# Reading a minibinder's interface with a DUF6883 protein

The target is a DUF6883 domain-containing protein from Hyphomicrobiales: MHDTPPRQPLGQQSWIGNPQELRIADNKVADYLLNSNHPIGAAKAKFFEGVGHKSEDIESFKETMREHAACNPVASVEKHAFGIKLVVDCFVGMPNGRSYCIRTVWNDHGDGLPPILITAHPIDLA

The starting design is an 83-residue helical minibinder: MSEEELEELLKTLKEGEKLAEELGDKESYEDLFQMVEDVEFHIRMKENPEFVEEYGAEDKAKIETPEGMMKAFVEELRKRLAQ

Backbone model:
Amino acid sequence: MHDTPPRQPLGQQSWIGNPQELRIADNKVADYLLNSNHPIGAAKAKFFEGVGHKSEDIESFKETMREHAACNPVASVEKHAFGIKLVVDCFVGMPNGRSYCIRTVWNDHGDGLPPILITAHPIDLA
Amino acid sequence: MSEEELEELLKTLKEGEKLAEELGDKESYEDLFQMVEDVEFHIRMKENPEFVEEYGAEDKAKIETPEGMMKAFVEELRKRLAQ
């Protein structure tokens, strides 16, 4: 087997890390990002369902989040008491066959483990 | 909620992040971190009506922010820190 080098994003910016190692908790997806009844995140979930993600297929959603991080540079970095907030913006392909501009927000705890997904949502094009 | 009310809520949540830092409570901090991003998202939806129309008009009519739950979360941290 050959190791494939990481893809370079357009724009030649900082990279969040190895996309395949990024952590995305099952409950973050099932209970929040694809839960259209979530008290806080329902609008986000309705967007993702509207573009073709299904709550019964969380692995497909995770793959989209990893692809987003692989294809786009880090847009902002903010250090805080429990790690580093990493923001990635914009385009990723969705199951309906179209590309959308979204934001994914990650936290690097500084504990030697890869960043973990905090949230994701659509954003307006600048 | 009005944009002004959402901005006040955002301020409260950011104060909550500082309380969680003082308590050393990583889990509460990450919950507040997510809440901050959620409120910022709702603010952007109100600032850009064109964005709202583009992303699911049928299901957006009754999007509500659970302000009471978020404020109670922060108040509990204040109580813990005061002990």

At the center of the site, binder helix 2 lies across target strands carrying K85, N107, I118 and T119, and reaches the helical residues K28, Y32 and K44. On one flank, binder helices 1 and 2 meet the target's H80, A81 and F82. Elsewhere, binder helix 3 covers target P122 to D124, and a later binder loop sits against the target's P39, I40 and A43.

The structures and binding outcomes described here all come from computation, and none has been measured. Each mutant is made from the baseline, meaning the best design so far, and is compared with it. Edits always refer to binder residues.

## Helix 2 and the loop beside target I40

Q: What does F33M do, trading an aromatic ring in the middle of helix 2 for a flexible side chain?

A: It gives a predicted gain, and F33M enters the baseline. F33 rests against target K85, V105, N107 and I118, and methionine keeps all of these but V105. Binder E30 now reaches target I118 and binder E21 hydrogen-bonds to the backbone of target A81, although binder P66 leaves target P39. A pliable hydrophobic side chain may let the helix settle better against the strands.

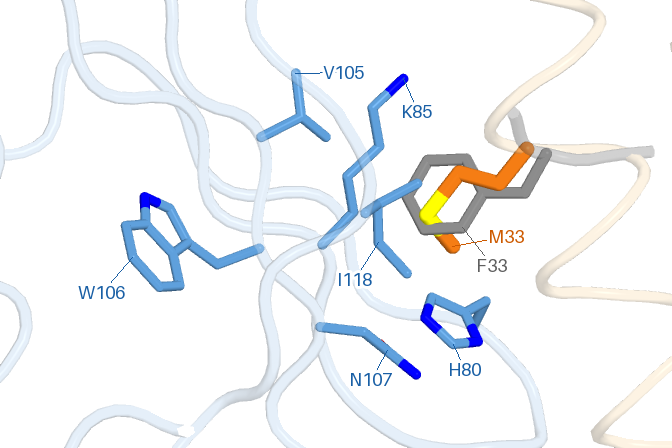
F33M is shown with the old side chain in gray, the new one in orange, and target residues including K85, V105, N107 and I118 in blue. The close-ups each come from a single predicted structure, whose polar contacts are dashed; the text counts only contacts that most of the models share.

Q: How does P66I fare in the loop after helix 4?

A: The prediction is essentially unchanged, so the baseline keeps proline. P66 touches target I40, and isoleucine touches P39 as well, but binder M70 loses its contact with I40. The two changes may offset each other.

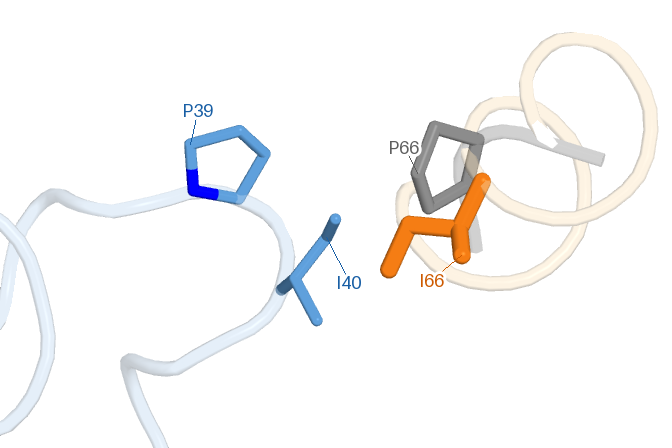
P66I appears beside target P39 and I40.

Q: What happens when F41K puts a positive charge late in helix 2?

A: This mutant is computed to be unfavorable. The phenylalanine ring sits among target A43, K44, H121 and P122, whereas lysine retains only H121. The hydrogen bond from binder E21 also disappears. Lysine probably covers this patch poorly, and its charge may be unwelcome near target K44.

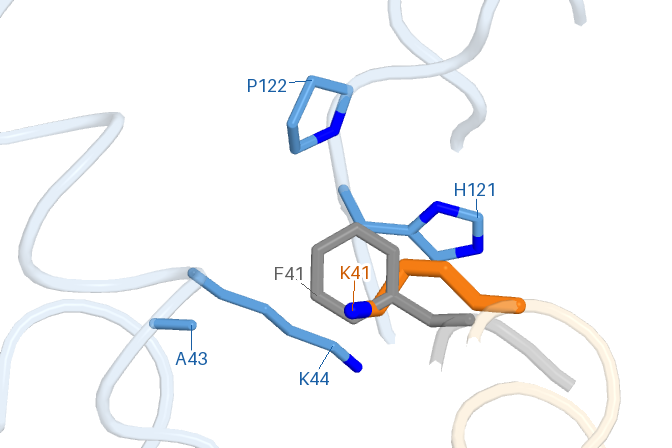
F41K is shown among target A43, K44, H121 and P122.

Q: Does V36I, which adds a carbon to a helix 2 side chain, make a difference?

A: It is computed to be neutral and is not kept. Neither valine nor isoleucine makes lasting contact with the target. Binder E21 loses its hydrogen bond here too, so losing that bond does not by itself imply a poorer design.

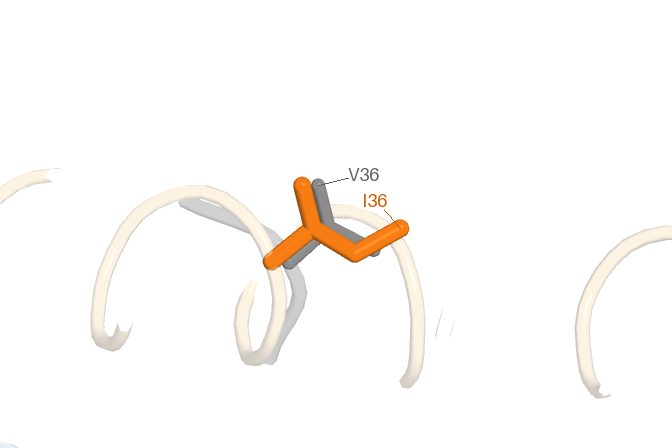
V36I is shown with no target residue near enough to draw.

Q: What follows from E37W, which replaces an acid in helix 2 with the largest aromatic side chain?

A: The result is a large predicted loss. E37 forms a salt bridge with target K85 and lies against V105 and T119. Tryptophan touches all of these, plus V87 and R103, but cannot pair with a charge. It likely crowds a basic patch while leaving K85 without its partner, a cost that wider contact does not repay.

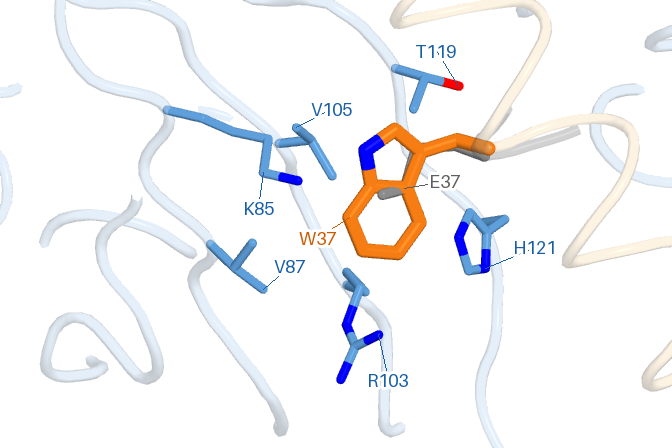
E37W is drawn with target K85, V87, R103, V105, T119 and H121.

Q: How does the design respond to D38E, a longer acid at the next position?

A: There is no appreciable predicted change, and aspartate stays. Both acids hydrogen-bond to target Y32, touch I40 and form a salt bridge with K44. Glutamate gives up some packing against Y32, but the preserved polar interactions seem to be enough.

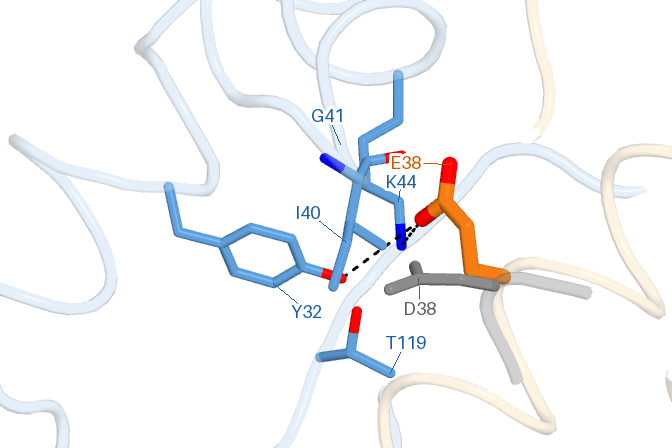
D38E appears with nearby target residues, including Y32, I40 and K44.

Q: What about Q34F, which exchanges an amide in helix 2 for a nonpolar ring?

A: A predicted loss results. Q34 hydrogen-bonds to target K28 and leans on Y32. Phenylalanine contacts target Y32, I40 and T119 but forfeits the K28 bond. Nearby, binder D38 loses its hydrogen bond to Y32 and its salt bridge to target K44, and binder F41 also parts from K44. Some new packing appears, including binder M35 against I40, yet it apparently cannot replace the polar network.

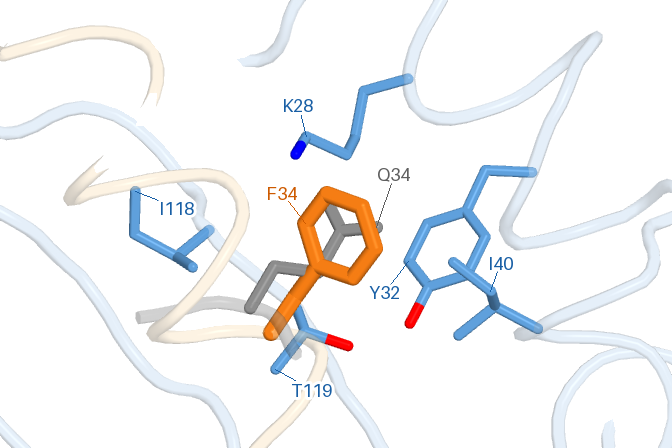
Q34F is shown with target K28, Y32, I40, I118 and T119.

Q: Where does F41L, an aliphatic substitute for the ring late in helix 2, leave the design?

A: It is predicted to be about level with the baseline, which retains F41. Leucine stays against target K44 and H121 while letting go of A43 and P122. Taken with F41K, this suggests that hydrophobic character matters more here than the ring itself.

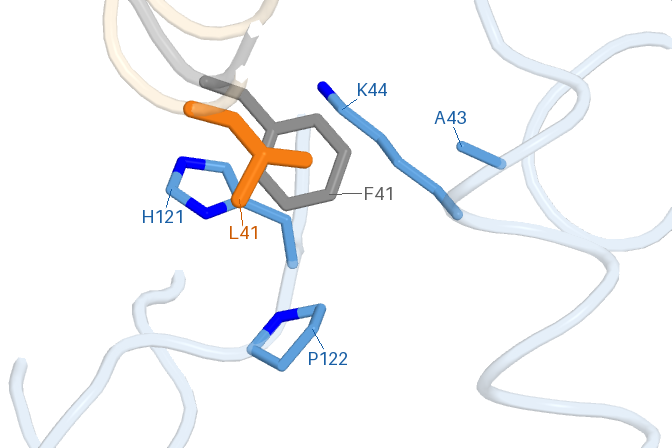
F41L is drawn alongside target A43, K44, H121 and P122.

## The flanks at target F82 and A43

Q: What is the effect of Y29T, a smaller hydroxyl-bearing residue early in helix 2?

A: The edit is computed to be unfavorable. Y29 lies against the rings of target H80 and F82, while threonine reaches only F82, and binder E21 loses its bond to target A81. Threonine is probably too short to cover this aromatic pair.

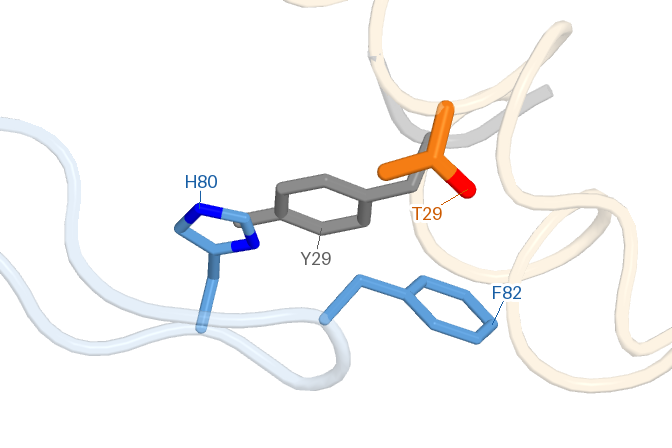
Y29T appears next to target H80 and F82.

Q: How does K60V turn out, with a short nonpolar residue replacing a lysine in helix 4?

A: It is computed to be favorable, and the baseline becomes F33M+K60V. Lysine has no stable partner on the target, but valine nestles against target A43 and K46. Binder I63 also reaches K46, and binder M35 and D38 gain packing against target I40 and K44, respectively. The benefit may come from the added nonpolar contact, from removing a positive charge near K46, or from both.

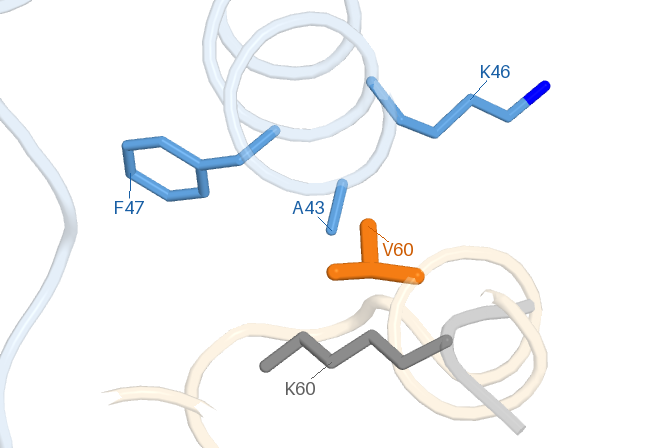
K60V is shown with target A43, K46 and F47, with the old binder laid onto the new pose.

Q: What if Y29A trims the helix 2 tyrosine to a methyl group?

A: The predicted loss is large. Like threonine, alanine keeps target F82 but loses H80, and the hydrogen bond from binder E21 goes as well. The contacts alone do not explain the steeper penalty, though alanine plausibly covers even less of the aromatic surface.

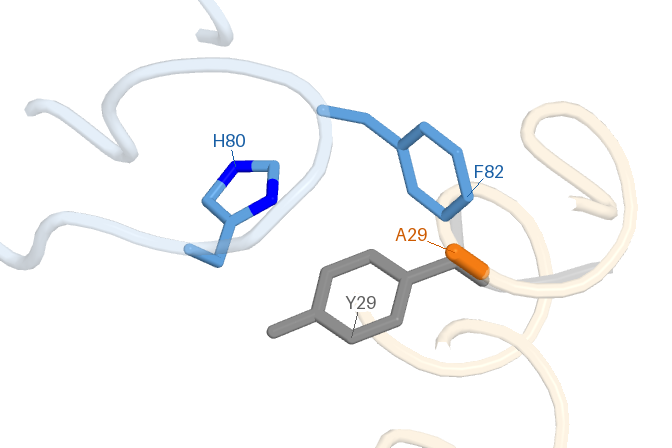
Y29A is drawn with target H80 and F82.

Q: What comes of G24Y, which adds a ring in the turn between helices 1 and 2?

A: It brings a predicted loss. Glycine only grazes target F82, whereas tyrosine lies against both A81 and F82. However, binder E21 loses all contact with A81. Farther away, binder M35 leaves target I40 while binder M45 meets target A43. The ring may displace E21, or the turn may need glycine's backbone freedom.

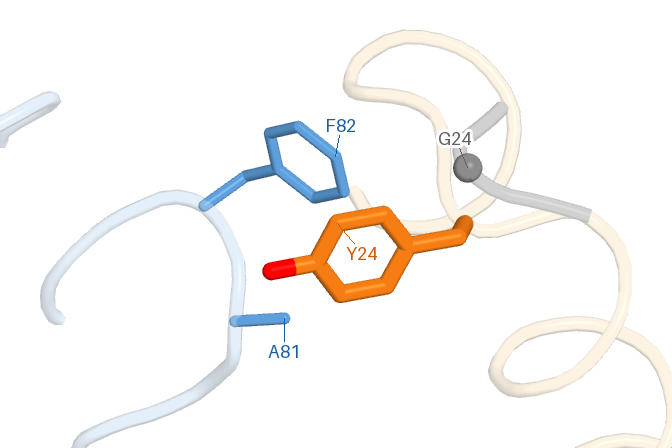
G24Y appears beside target A81 and F82.

## Loops around the rim

Q: How does P66W compare, with a bulky aromatic in the loop after helix 4?

A: This edit is computed to be unfavorable. In the current baseline, proline touches target P39 and I40. Tryptophan keeps both and adds a hydrogen bond to the P39 backbone, but binder M35, D38 and V60 lose packing against target I40, K44 and A43, respectively. Since isoleucine is tolerated here, the likelier problem is tryptophan's bulk shifting its neighbors.

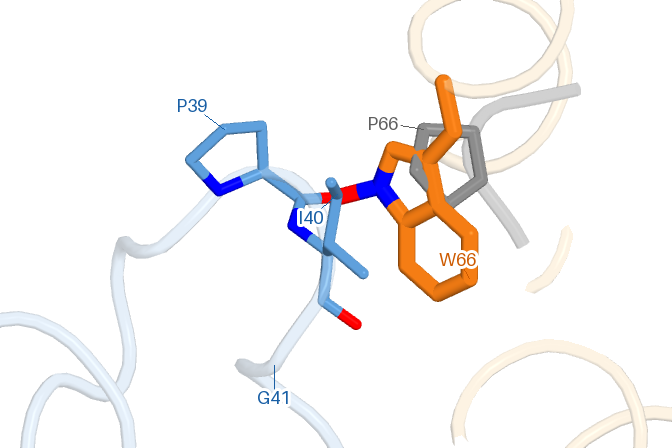
P66W is shown with target P39, I40 and G41.

Q: What does Y29E do by placing an acid early in helix 2?

A: The outcome is a predicted loss. Glutamate still touches target F82 and makes hydrogen bonds to the backbone of A81 and F82, but it gives up H80. Binder E21 loses its A81 bond and binder Y55 leaves target P122, while binder Q34 gains target I118. Threonine, alanine and glutamate all miss H80, which suggests that tyrosine's value lies in spanning both target rings.

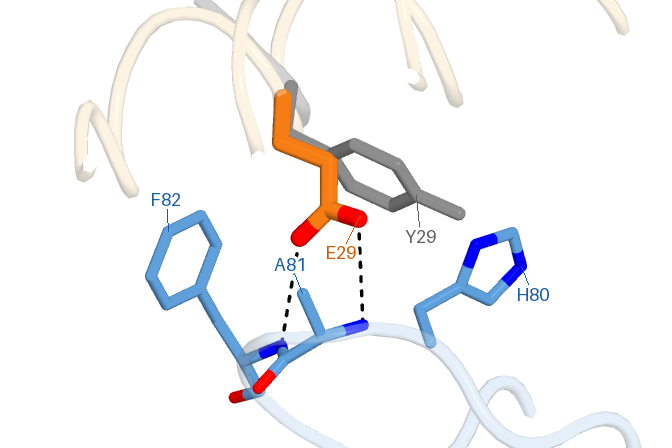
Y29E is drawn near target H80, A81 and F82.

Q: Does it matter when F51Y adds a hydroxyl to a ring in helix 3?

A: Yes, the mutant is computed to be unfavorable. Both rings lie along target P122, I123 and D124, and tyrosine adds a hydrogen bond to the I123 backbone. These contacts do not account for the result. One possibility is that taking the hydroxyl out of water costs more than the bond returns.

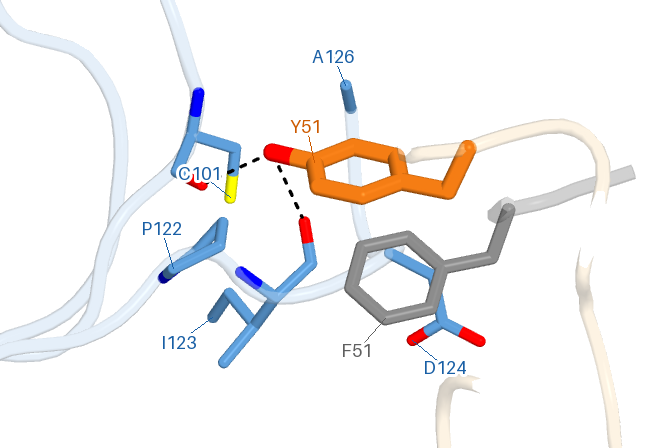
F51Y appears with target residues including P122, I123 and D124.

Q: What happens with I63P, which constrains the backbone of the loop after helix 4?

A: It produces a predicted loss. I63 fits against target A42, A43 and K46, while proline holds no lasting contact. Binder D59 gains a salt bridge with K46, but binder M33, M35 and D38 lose packing against target H80, I40 and K44, respectively. The edit probably removes a hydrophobic anchor and may also reshape the loop.

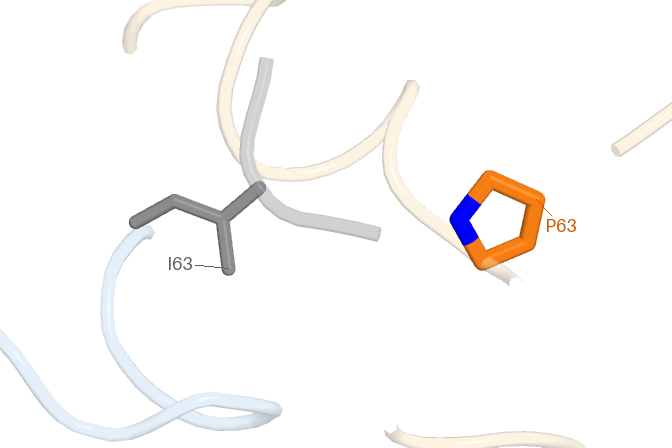
I63P is shown with the old binder laid onto the new pose and no target residue drawn.

## Helix 1 and the loop after helix 4

Q: How does A20Y fare, enlarging a small side chain in helix 1?

A: It is computed to be unfavorable. Alanine and tyrosine both merely brush target F82, so the contacts offer no explanation. The larger residue might disturb the binder's own packing.

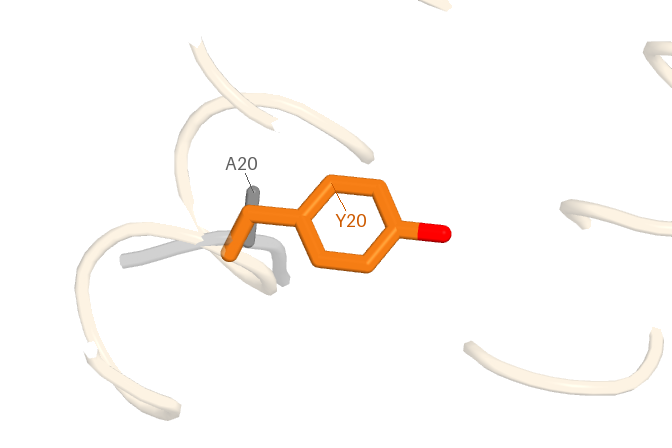
A20Y is shown without target residues, as none lies close enough to draw.

Q: What does the charge reversal E21K do in the same helix?

A: A predicted loss follows. E21 touches target A81 and hydrogen-bonds to its backbone, whereas lysine keeps the contact without the bond. Binder M33 also leaves target H80, and binder Y55 leaves target P122. Because V36I loses the same bond without penalty, the reversed charge or these wider shifts probably contribute.

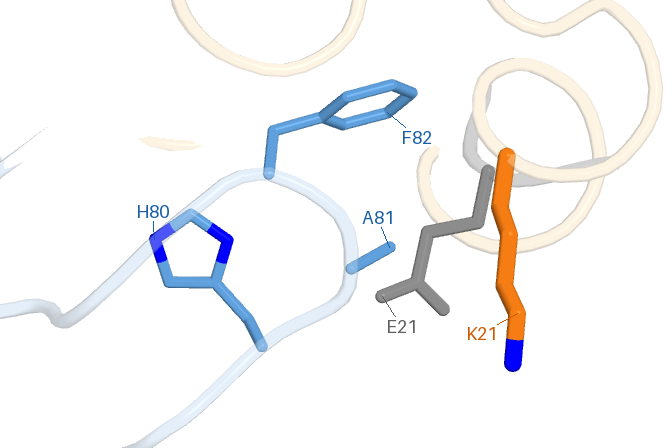
E21K is drawn with target H80, A81 and F82.

Q: What results from T65L, a change from polar to hydrophobic in the loop after helix 4?

A: The edit yields a predicted gain and joins the baseline. Threonine has no consistent target contact, while leucine settles against target I40. Binder M69 gives up its own contact with I40, and binder D38 loses packing against target K44 but keeps the salt bridge. Leucine may cover the nonpolar I40 side chain better than M69 does.

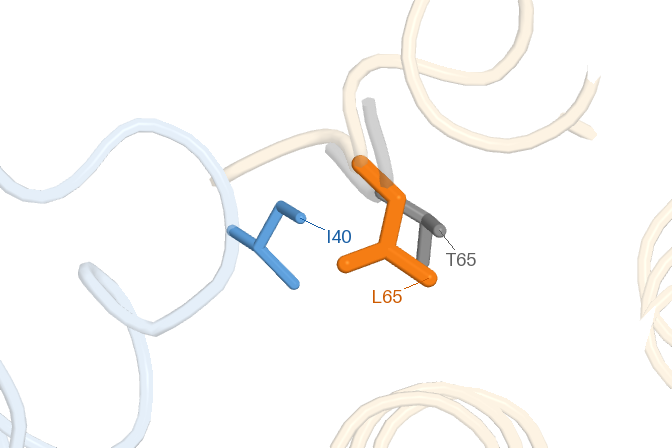
T65L appears beside target I40.

## The whole interface

The best design is F33M+K60V+T65L, a large predicted gain over the start, with a confidently modelled interface. Its sequence is: MSEEELEELLKTLKEGEKLAEELGDKESYEDLMQMVEDVEFHIRMKENPEFVEEYGAEDVAKIELPEGMMKAFVEELRKRLAQ

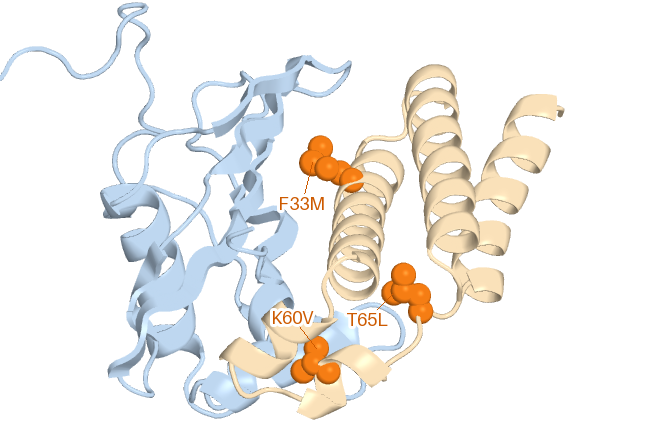
The whole final complex shows the target in pale blue and the binder in pale orange, with side chains that differ from the start as orange spheres.

The predictions favor a binder whose helix 2 meets the target's polar groups with matching chemistry. An acid at binder position 37 pairs with target K85, and in the final model both E37 and binder E40 pair with target R103. Either acid at position 38 serves target Y32 and K44. Binder Q34 hydrogen-bonds to target K28, and binder E30 to target N107 and H109.

Around that network, the predictions favor nonpolar side chains of suitable size. On the binder, this means tyrosine at 29 to span target H80 and F82, methionine at 33 against the strands, phenylalanine or leucine at 41, and phenylalanine at 51 along target P122 to D124. At the rim, aliphatic residues do well: binder V60 and I63 against target A43 and K46, and binder L65 against target I40.

The predictions disfavor aromatics in place of the polar residues at binder positions 34 and especially 37, smaller residues at 29, lysine at 21 or 41, tyrosine at 51 and proline at 63. Large rings at 20, 24 and 66 also fare poorly. On this target, an added contact or hydrogen bond is no guarantee of a predicted gain, and the favored edits adjust nonpolar packing while leaving the central polar network intact.